# Editing a minibinder against a DUF5758 domain

A single tryptophan sits on a helix in a site otherwise made of strands and loops. The site belongs to our target, a bacterial DUF5758 domain-containing protein, and the binder is a 74-residue miniprotein. All structures and binding outcomes here are computed, and none is measured.

Target sequence: VPVEVIERWLKDESWRVRAAAMNACKANNIPVPVIRTIEPPEKVYKKCVGGIIVVASIPKDAQIRGNVGHKCRASKAVIVEIIGDLCGEQVGISKYDLKTLYYAGDEVEIDNFDFSDEECSTGFHFFCTIEEARRY

Starting binder: QPPAYAPPGYEYDDDNLSPQQRRELYLLRRRVVAERAAAGGGARRRRSRMSDESYRIARRILANVPYRRAPHYQ

Edits are always to the binder. Each design is compared with the working design, the best so far, which is initially the starting binder.

## Design 1

Leu25 in the first helix rests on target Val49, loop residue Arg44 pairs with target Glu107, and Ala58 in the second helix grazes target Leu98. How is predicted binding affected by Leu25His, Arg44Lys and Ala58Lys?

Result: It isn't, really. His25 still meets target Val49, and Lys58 hydrogen-bonds to the target backbone around Leu98. Lys44 forms no salt bridge and the binder's first strand loses hydrogen bonds, so gains and losses may cancel.

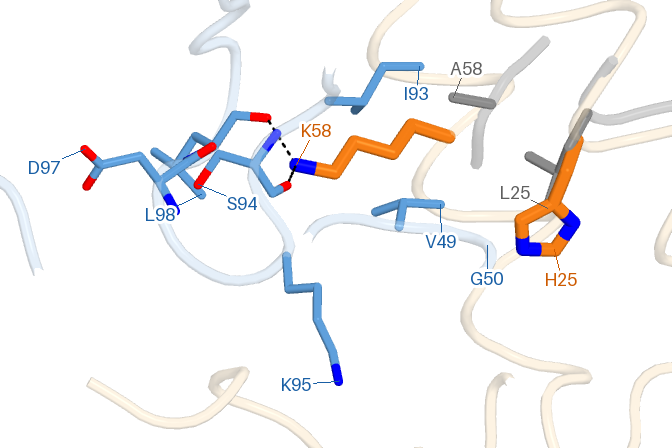
Ala58Lys and Leu25His near target Val49, Ile93 and Leu98, with old side chains gray, new ones orange and target residues blue. Throughout, dashed lines are the polar contacts of just the one model drawn; the text goes by what most predictions agree on, which may be fewer bonds.

## Design 2

Tyr12 in the first strand bonds backbone to backbone with target Lys95 and, like Tyr55 and Leu62 in the second helix, lies against target Leu98. Do Tyr12Ile, Tyr55Lys and Leu62Val improve predicted recognition?

Result: No, recognition worsens. Ile12 shifts to target Val49 and Lys55 finds no stable partner, although Val62 keeps its contact. Stripping cover from the greasy target Leu98 is a plausible cost.

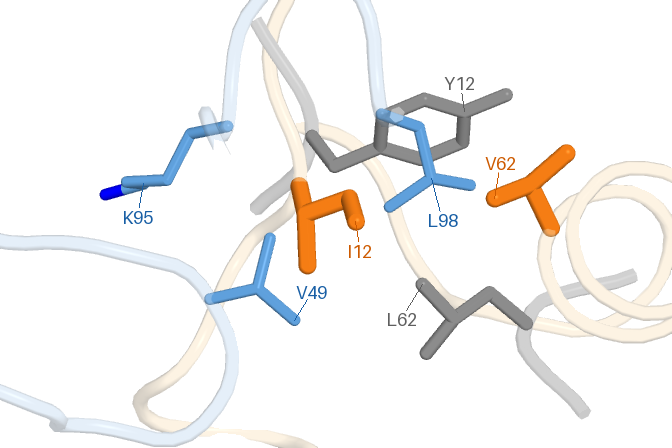
Tyr12Ile and Leu62Val beside target Val49, Lys95 and Leu98.

## Design 3

Tyr12Ile now comes with Leu28Ile and Arg36Ile in the first helix, where Leu28 brushes target Ile93 and Arg36 contacts target Tyr103 and Asp106. Is this variant predicted to be better, worse or the same?

Result: About the same. Ile12 keeps the tyrosine's contacts this time, so it need not be harmful itself. Ile36 stays on target Tyr103, suggesting that the lost salt bridge to Asp106 is dispensable.

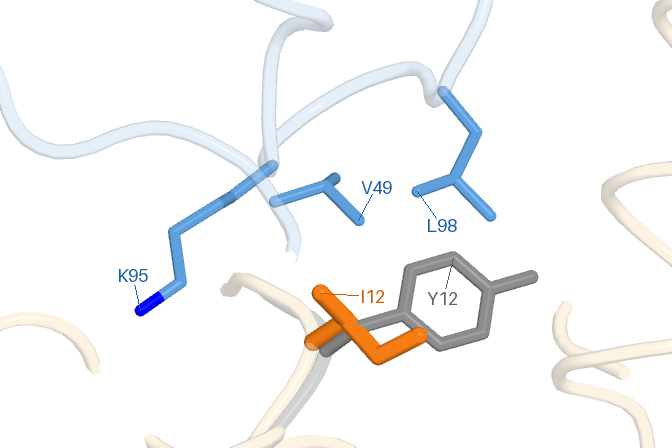
Tyr12Ile with target Val49, Lys95 and Leu98.

## Design 4

Tyr10 in the first strand skims target Tyr96. In the loops, Asp15 pairs with target Lys47, and Met50 nestles among target Ile93, Lys99 and Leu101. Does the Tyr10Thr, Asp15Ser, Met50Lys variant retain, exceed or fall short of the working design's predicted binding?

Result: It falls short. Ser15 loses the charge pair, while Lys50 turns toward target Asp97 and Thr100, abandoning Ile93 and Leu101. A charged tip probably suits that hydrophobic patch poorly.

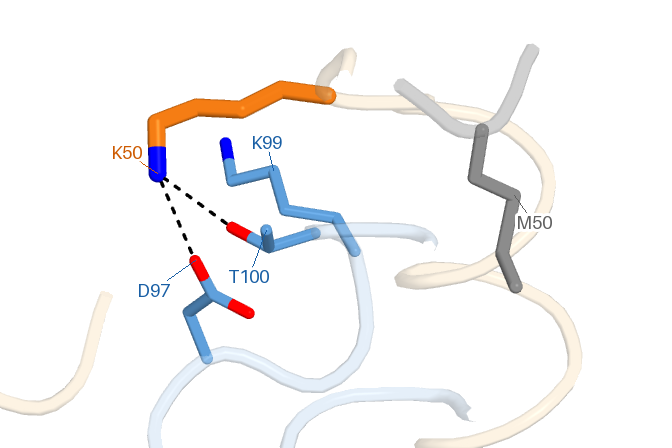
Met50Lys by target Asp97, Lys99 and Thr100, with the old binder laid onto the new pose.

## Design 5

Val33 in the first helix touches target Gln90 and Val91, loop residue Arg47 has no steady partner, and Met50 occupies its hydrophobic patch. What is the predicted consequence of Val33Leu, Arg47Asn and Met50Tyr?

Result: Decline. Asn47 gains hydrogen bonds and Leu33 reaches target Tyr103, but Tyr50 loses target Ile93 and the backbone bond to Lys99. Lys50 loses these too, hinting that flexible, nonpolar methionine fits best.

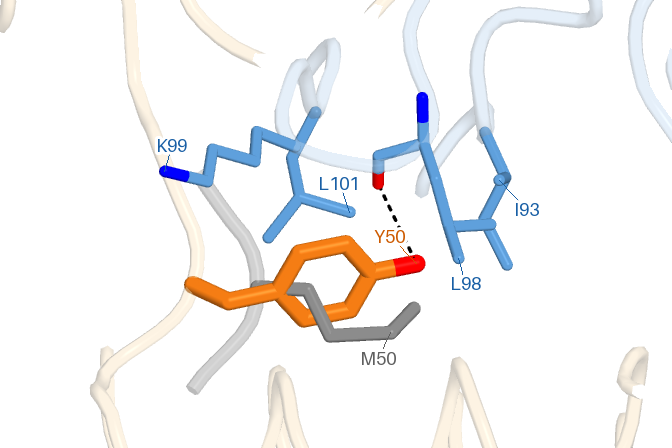
Met50Tyr among target Ile93, Leu98, Lys99 and Leu101.

## Design 6

Arg36 forms a salt bridge with target Asp106, and loop residue Arg49 forms one with target Asp97, close to the like-charged Lys99. How do Arg36His and Arg49Lys affect modelled binding?

Result: Hardly at all. His36 remains on target Tyr103, and Lys49 preserves the bonds to target Asp97 and Thr100. Either positive side chain seems adequate at 49.

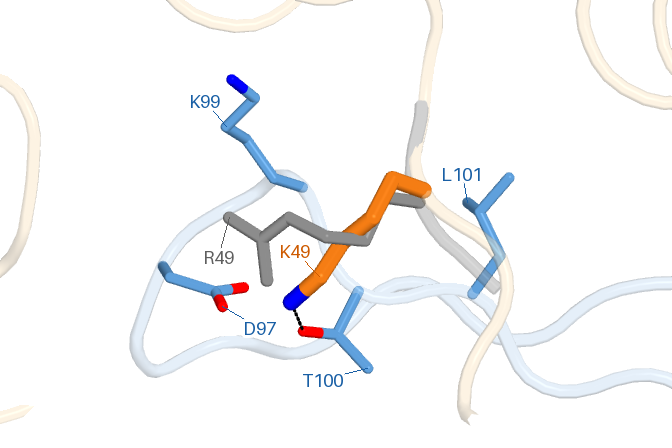
Arg49Lys with target Asp97, Lys99 and Thr100.

## Design 7

Val32 in the first helix sits on target Leu101, and Ala70 in the tail lightly meets target Lys71, Cys120 and Tyr136. Do Val32Tyr and Ala70Gly confer better predicted recognition?

Result: No, it worsens greatly. Tyr32 adds target Val91 and Ile93, so contacts alone do not explain the drop. The ring may crowd the interface, or glycine may loosen the tail.

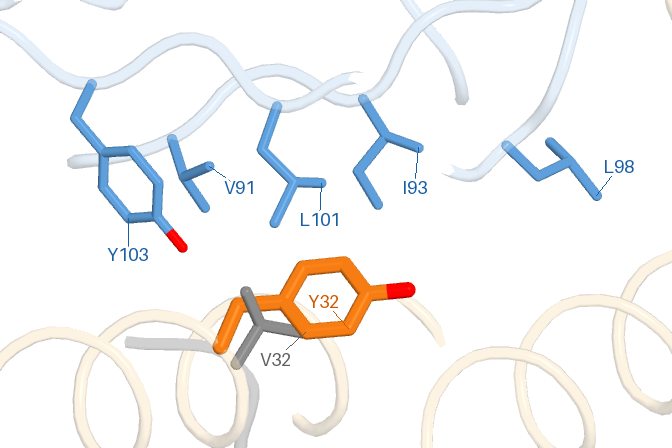
Val32Tyr against target Val91, Ile93, Leu101 and Tyr103.

## Design 8

Arg22 in the first helix grazes target Gly50, loop residue Arg46 pairs with target Glu109, and Tyr73 in the tail leans on target His70 and Glu119. With Arg22Ser, Arg46Trp and Tyr73Gln, is predicted binding better, worse or the same?

Result: Much the same. Ser22 loses touch, Trp46 lies across target Glu107 and Glu109, and Gln73 moves to target Cys120. None of the original side chains appears essential.

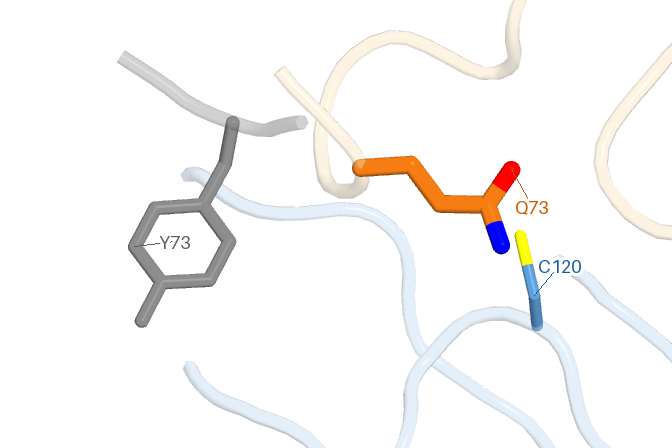
Tyr73Gln near target Cys120, with the old binder overlaid on the new pose.

## Design 9

Glu11 in the first strand touches target Lys95 and hydrogen-bonds to target Tyr136. Arg44 pairs with target Glu107, and Ala58 lies near target Leu98. Do Glu11Ile, Arg44Leu and Ala58Pro retain, exceed or fall short of the working design's predicted binding?

Result: They fall far short. No reliable bound arrangement emerges, so contacts offer no explanation. Proline lacks the backbone NH a helix needs, making Pro58 a suspect, though the edits cannot be separated.

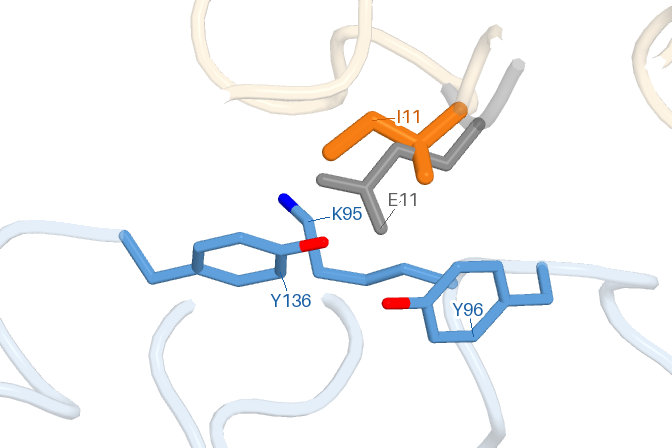
Glu11Ile with target Lys95, Tyr96 and Tyr136.

## Design 10

Loop residue Pro8 just reaches target Tyr96, and Leu25 covers target Val49. What verdict describes the predicted effect of Pro8Ala and Leu25Lys?

Result: Decline, and a large one. Ala8 loses touch, Lys25 stays on target Val49, and binder Tyr12 loses its backbone bond. Design 1 loses that bond harmlessly, so the cause is unclear. A charge beside the nonpolar valine may be unwelcome.

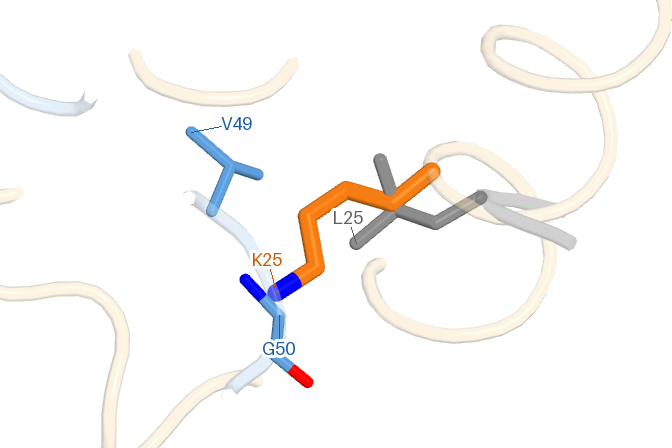
Leu25Lys beside target Val49 and Gly50.

## Design 11

Arg22 and Ala58 only brush target Gly50 and Leu98, respectively, while Arg46 pairs with target Glu109. How is predicted binding affected by Arg22Asn, Arg46Lys and Ala58Ser?

Result: Scarcely. Asn22 stays peripheral, Ser58 hydrogen-bonds to the backbone of target Leu98, and Lys46 switches to target Asp111. This acidic stretch seems to offer interchangeable partners.

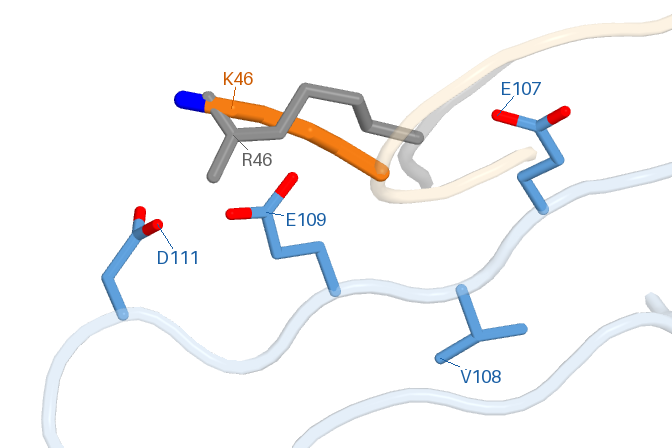
Arg46Lys near target Glu107, Glu109 and Asp111.

## Design 12

Tyr12 bonds to the backbone of target Lys95, loop residue Leu17 skims target Gly50, and Arg49 engages target Asp97 and Thr100. Do Tyr12Phe, Leu17His and Arg49Pro improve modelled recognition?

Result: No, it worsens. His17 settles on target Gly50, but Phe12 loses the backbone bond and Pro49 loses its polar contacts. Since lysine is tolerated at 49, the missing charge or a stiffened loop may be responsible.

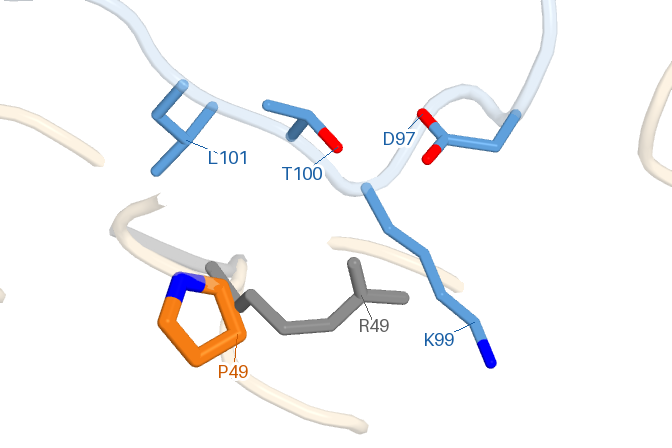
Arg49Pro with target Asp97, Lys99, Thr100 and Leu101.

## Design 13

Arg46 pairs with target Glu109, and Tyr73 rests on target His70 and Glu119. Is the Arg46Gly, Tyr73Asp variant predicted to be better, worse or the same?

Result: Better, and it becomes the working design. Gly46 bonds backbone to backbone with target Glu107, binder Arg44 gains a backbone bond to target Asp106, and Asp73 only grazes target Cys120. Glycine's flexibility may let the loop align with the target strand, though neither edit is tested alone.

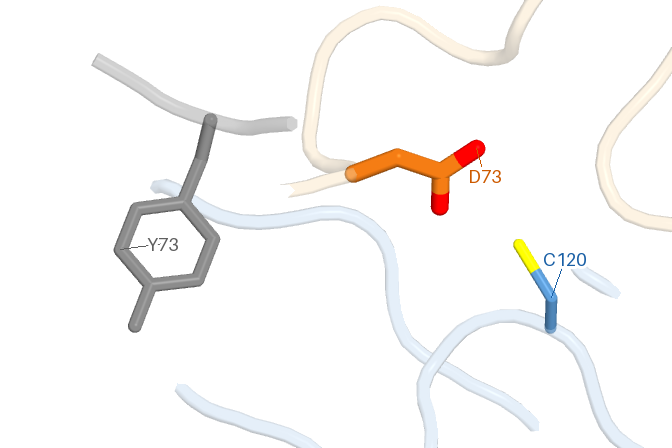
Tyr73Asp near target Cys120, with the old binder superposed on the new pose.

## Design 14

Val32 touches target Val91 and Leu101, loop residue Ser48 touches target Leu101 and Tyr103 and hydrogen-bonds to Asp106, and Arg59 in the second helix brushes target Leu98. Do Val32Phe, Ser48Tyr and Arg59Ile retain, exceed or fall short of the working design's predicted binding?

Result: They fall short. Ile59 stays marginal, and Tyr48 keeps only its backbone bond. Phe32 reaches target Ile93 as binder Leu28 and Met50 lose it. Together with Design 7, this suggests a ring at 32 is too bulky.

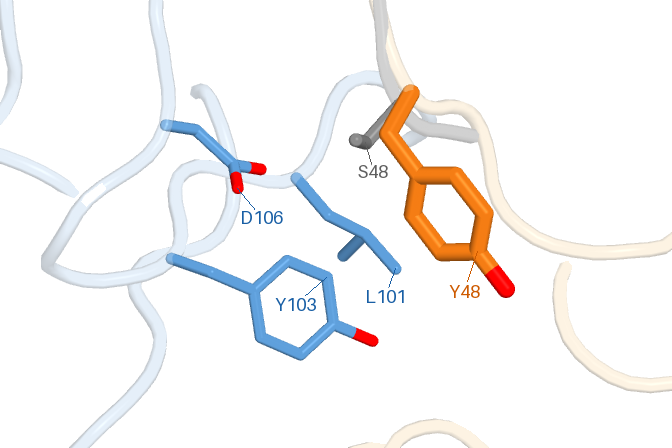
Ser48Tyr beside target Leu101, Tyr103 and Asp106.

## Design 15

Loop residue Ala43 sits on target Gly105, Leu62 on target Leu98, and His72 in the tail on target Glu119. What is predicted for Ala43Pro, Leu62Met and His72Ile?

Result: Improvement, so all three edits join the working design. Pro43 makes little contact, while Met62 spans target Val49 and Leu98. Ile72 lodges against target Trp15, Tyr96 and Thr122, its backbone bonding to target His125. Added hydrophobic burial is a likely reason, with the credit shared.

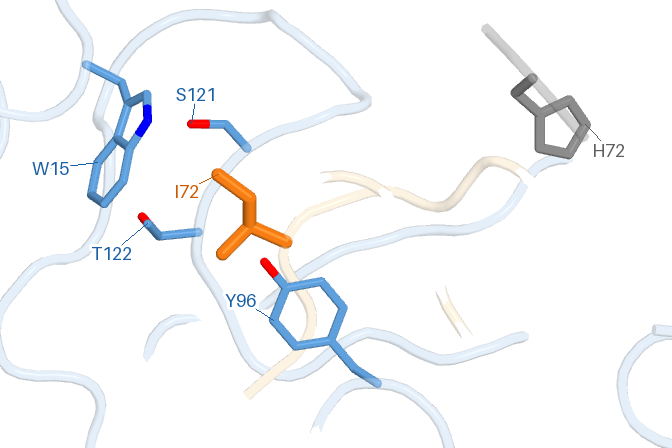
His72Ile among target Trp15, Tyr96 and Thr122, with the old binder laid onto the new pose.

## Design 16

Pro8 skims target Tyr96, and Ser48 contacts target Leu101 and Asp106. How do Pro8Glu and Ser48Ala affect predicted binding?

Result: They don't, really. Glu8 pairs with target Arg16. Ala48 gives up the bond to target Asp106 but keeps its backbone bond to Leu101, so small size may matter more than the hydroxyl.

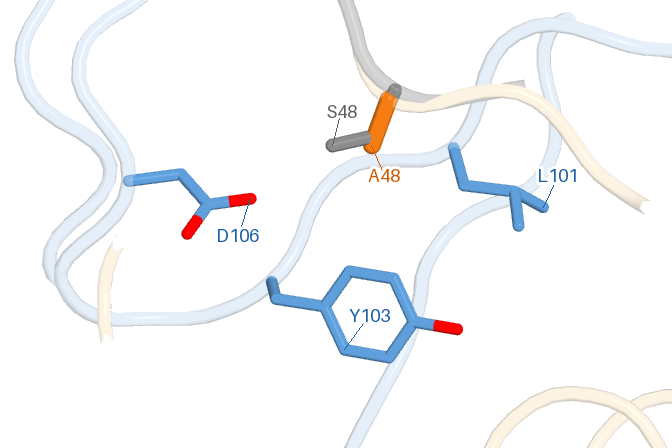
Ser48Ala with target Leu101, Tyr103 and Asp106.

## Design 17

Glu11 hydrogen-bonds to target Tyr136, which Arg68 in the second strand also touches. Arg29 in the first helix crosses target Ile52, Val91 and Ile93 and pairs with Glu89. Do Glu11Ile, Arg29Tyr and Arg68Gly improve predicted recognition?

Result: No, it worsens. Tyr29 packs broadly and bonds to the target backbone but forfeits the salt bridge. Ile11 loses its hydrogen bond, and Gly68 loses contact. These losses may outweigh the extra packing.

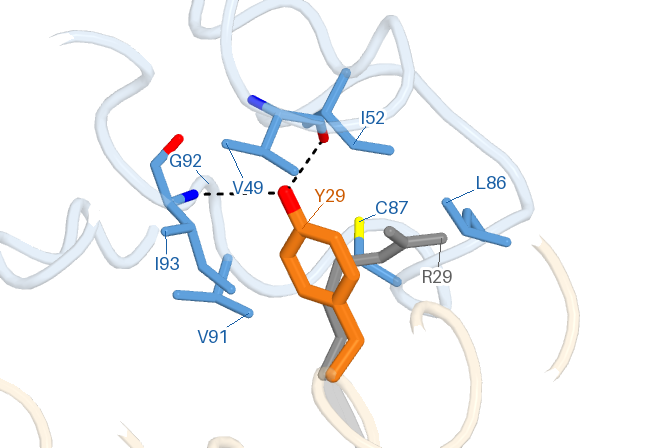
Arg29Tyr among target Val49, Ile52, Leu86, Val91 and Ile93.

## Design 18

Loop residue Asp14 pairs with target Lys95 and hydrogen-bonds to the backbone of target Gly50, while Ala58 grazes target Leu98. With Asp14Asn and Ala58Arg, is modelled binding better, worse or the same?

Result: Worse. Asn14 trades its polar bonds for contact with target Val49. Arg58 reaches target Ile93 and Leu98 as binder Met62 leaves Leu98. Since lysine is tolerated at 58, the lost negative charge is the likelier cost.

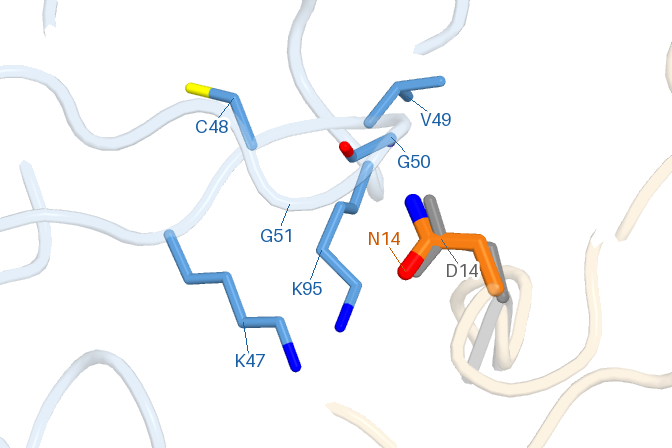
Asp14Asn near target Val49, Gly50 and Lys95.

## Design 19

Pro8 lies near target Tyr96, and Tyr26 in the first helix rests on target Leu86. Do Pro8Glu and Tyr26Arg retain, exceed or fall short of the working design's predicted binding?

Result: They retain it. Glu8 again pairs with target Arg16 without evident benefit. Arg26 only brushes target Leu86 and Glu89, suggesting that the ring contributes little.

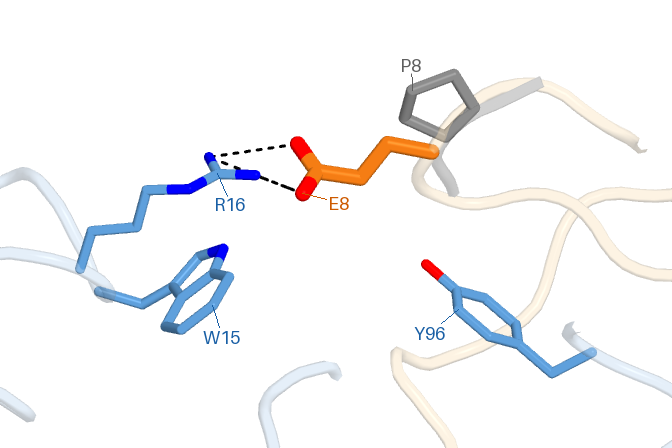
Pro8Glu with target Trp15, Arg16 and Tyr96.

## What the target wants

Design 15 is the best overall, carrying Ala43Pro, Arg46Gly, Leu62Met, His72Ile and Tyr73Asp. It is predicted to bind better than the starting binder, and its interface is modelled with confidence.

Final binder: QPPAYAPPGYEYDDDNLSPQQRRELYLLRRRVVAERAAAGGGPRRGRSRMSDESYRIARRIMANVPYRRAPIDQ

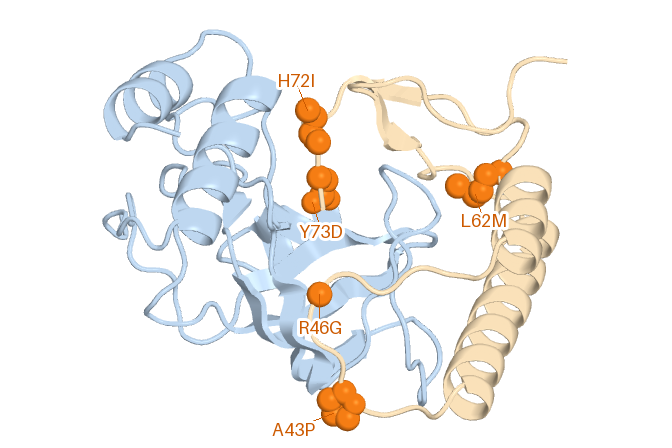
The whole final complex, with the target pale blue, the binder pale orange and the changed side chains as orange spheres.

The predictions favor nonpolar side chains of moderate size over target Val91, Ile93 and Leu101, supplied by binder Val32 and Met50. They also favor covering target Leu98 with Tyr55 and Met62, and placing Ile72 against target Trp15 and Tyr96.

Around this core, the favored binder has Asp14 facing target Lys95, Arg29 facing target Glu89, and arginine or lysine at 49 facing target Asp97. Its Asp73 pairs with target Lys46 in the final model. Gly46 and a small residue at 48 suit a loop that bonds to the target's backbone.

The predictions argue against rings at binder positions 32 and 48, lysine at 25, lysine or tyrosine at 50, proline at 49 or 58, isoleucine at 11, and neutralizing Asp14. Because the edits come in groups, each of these preferences remains an inference.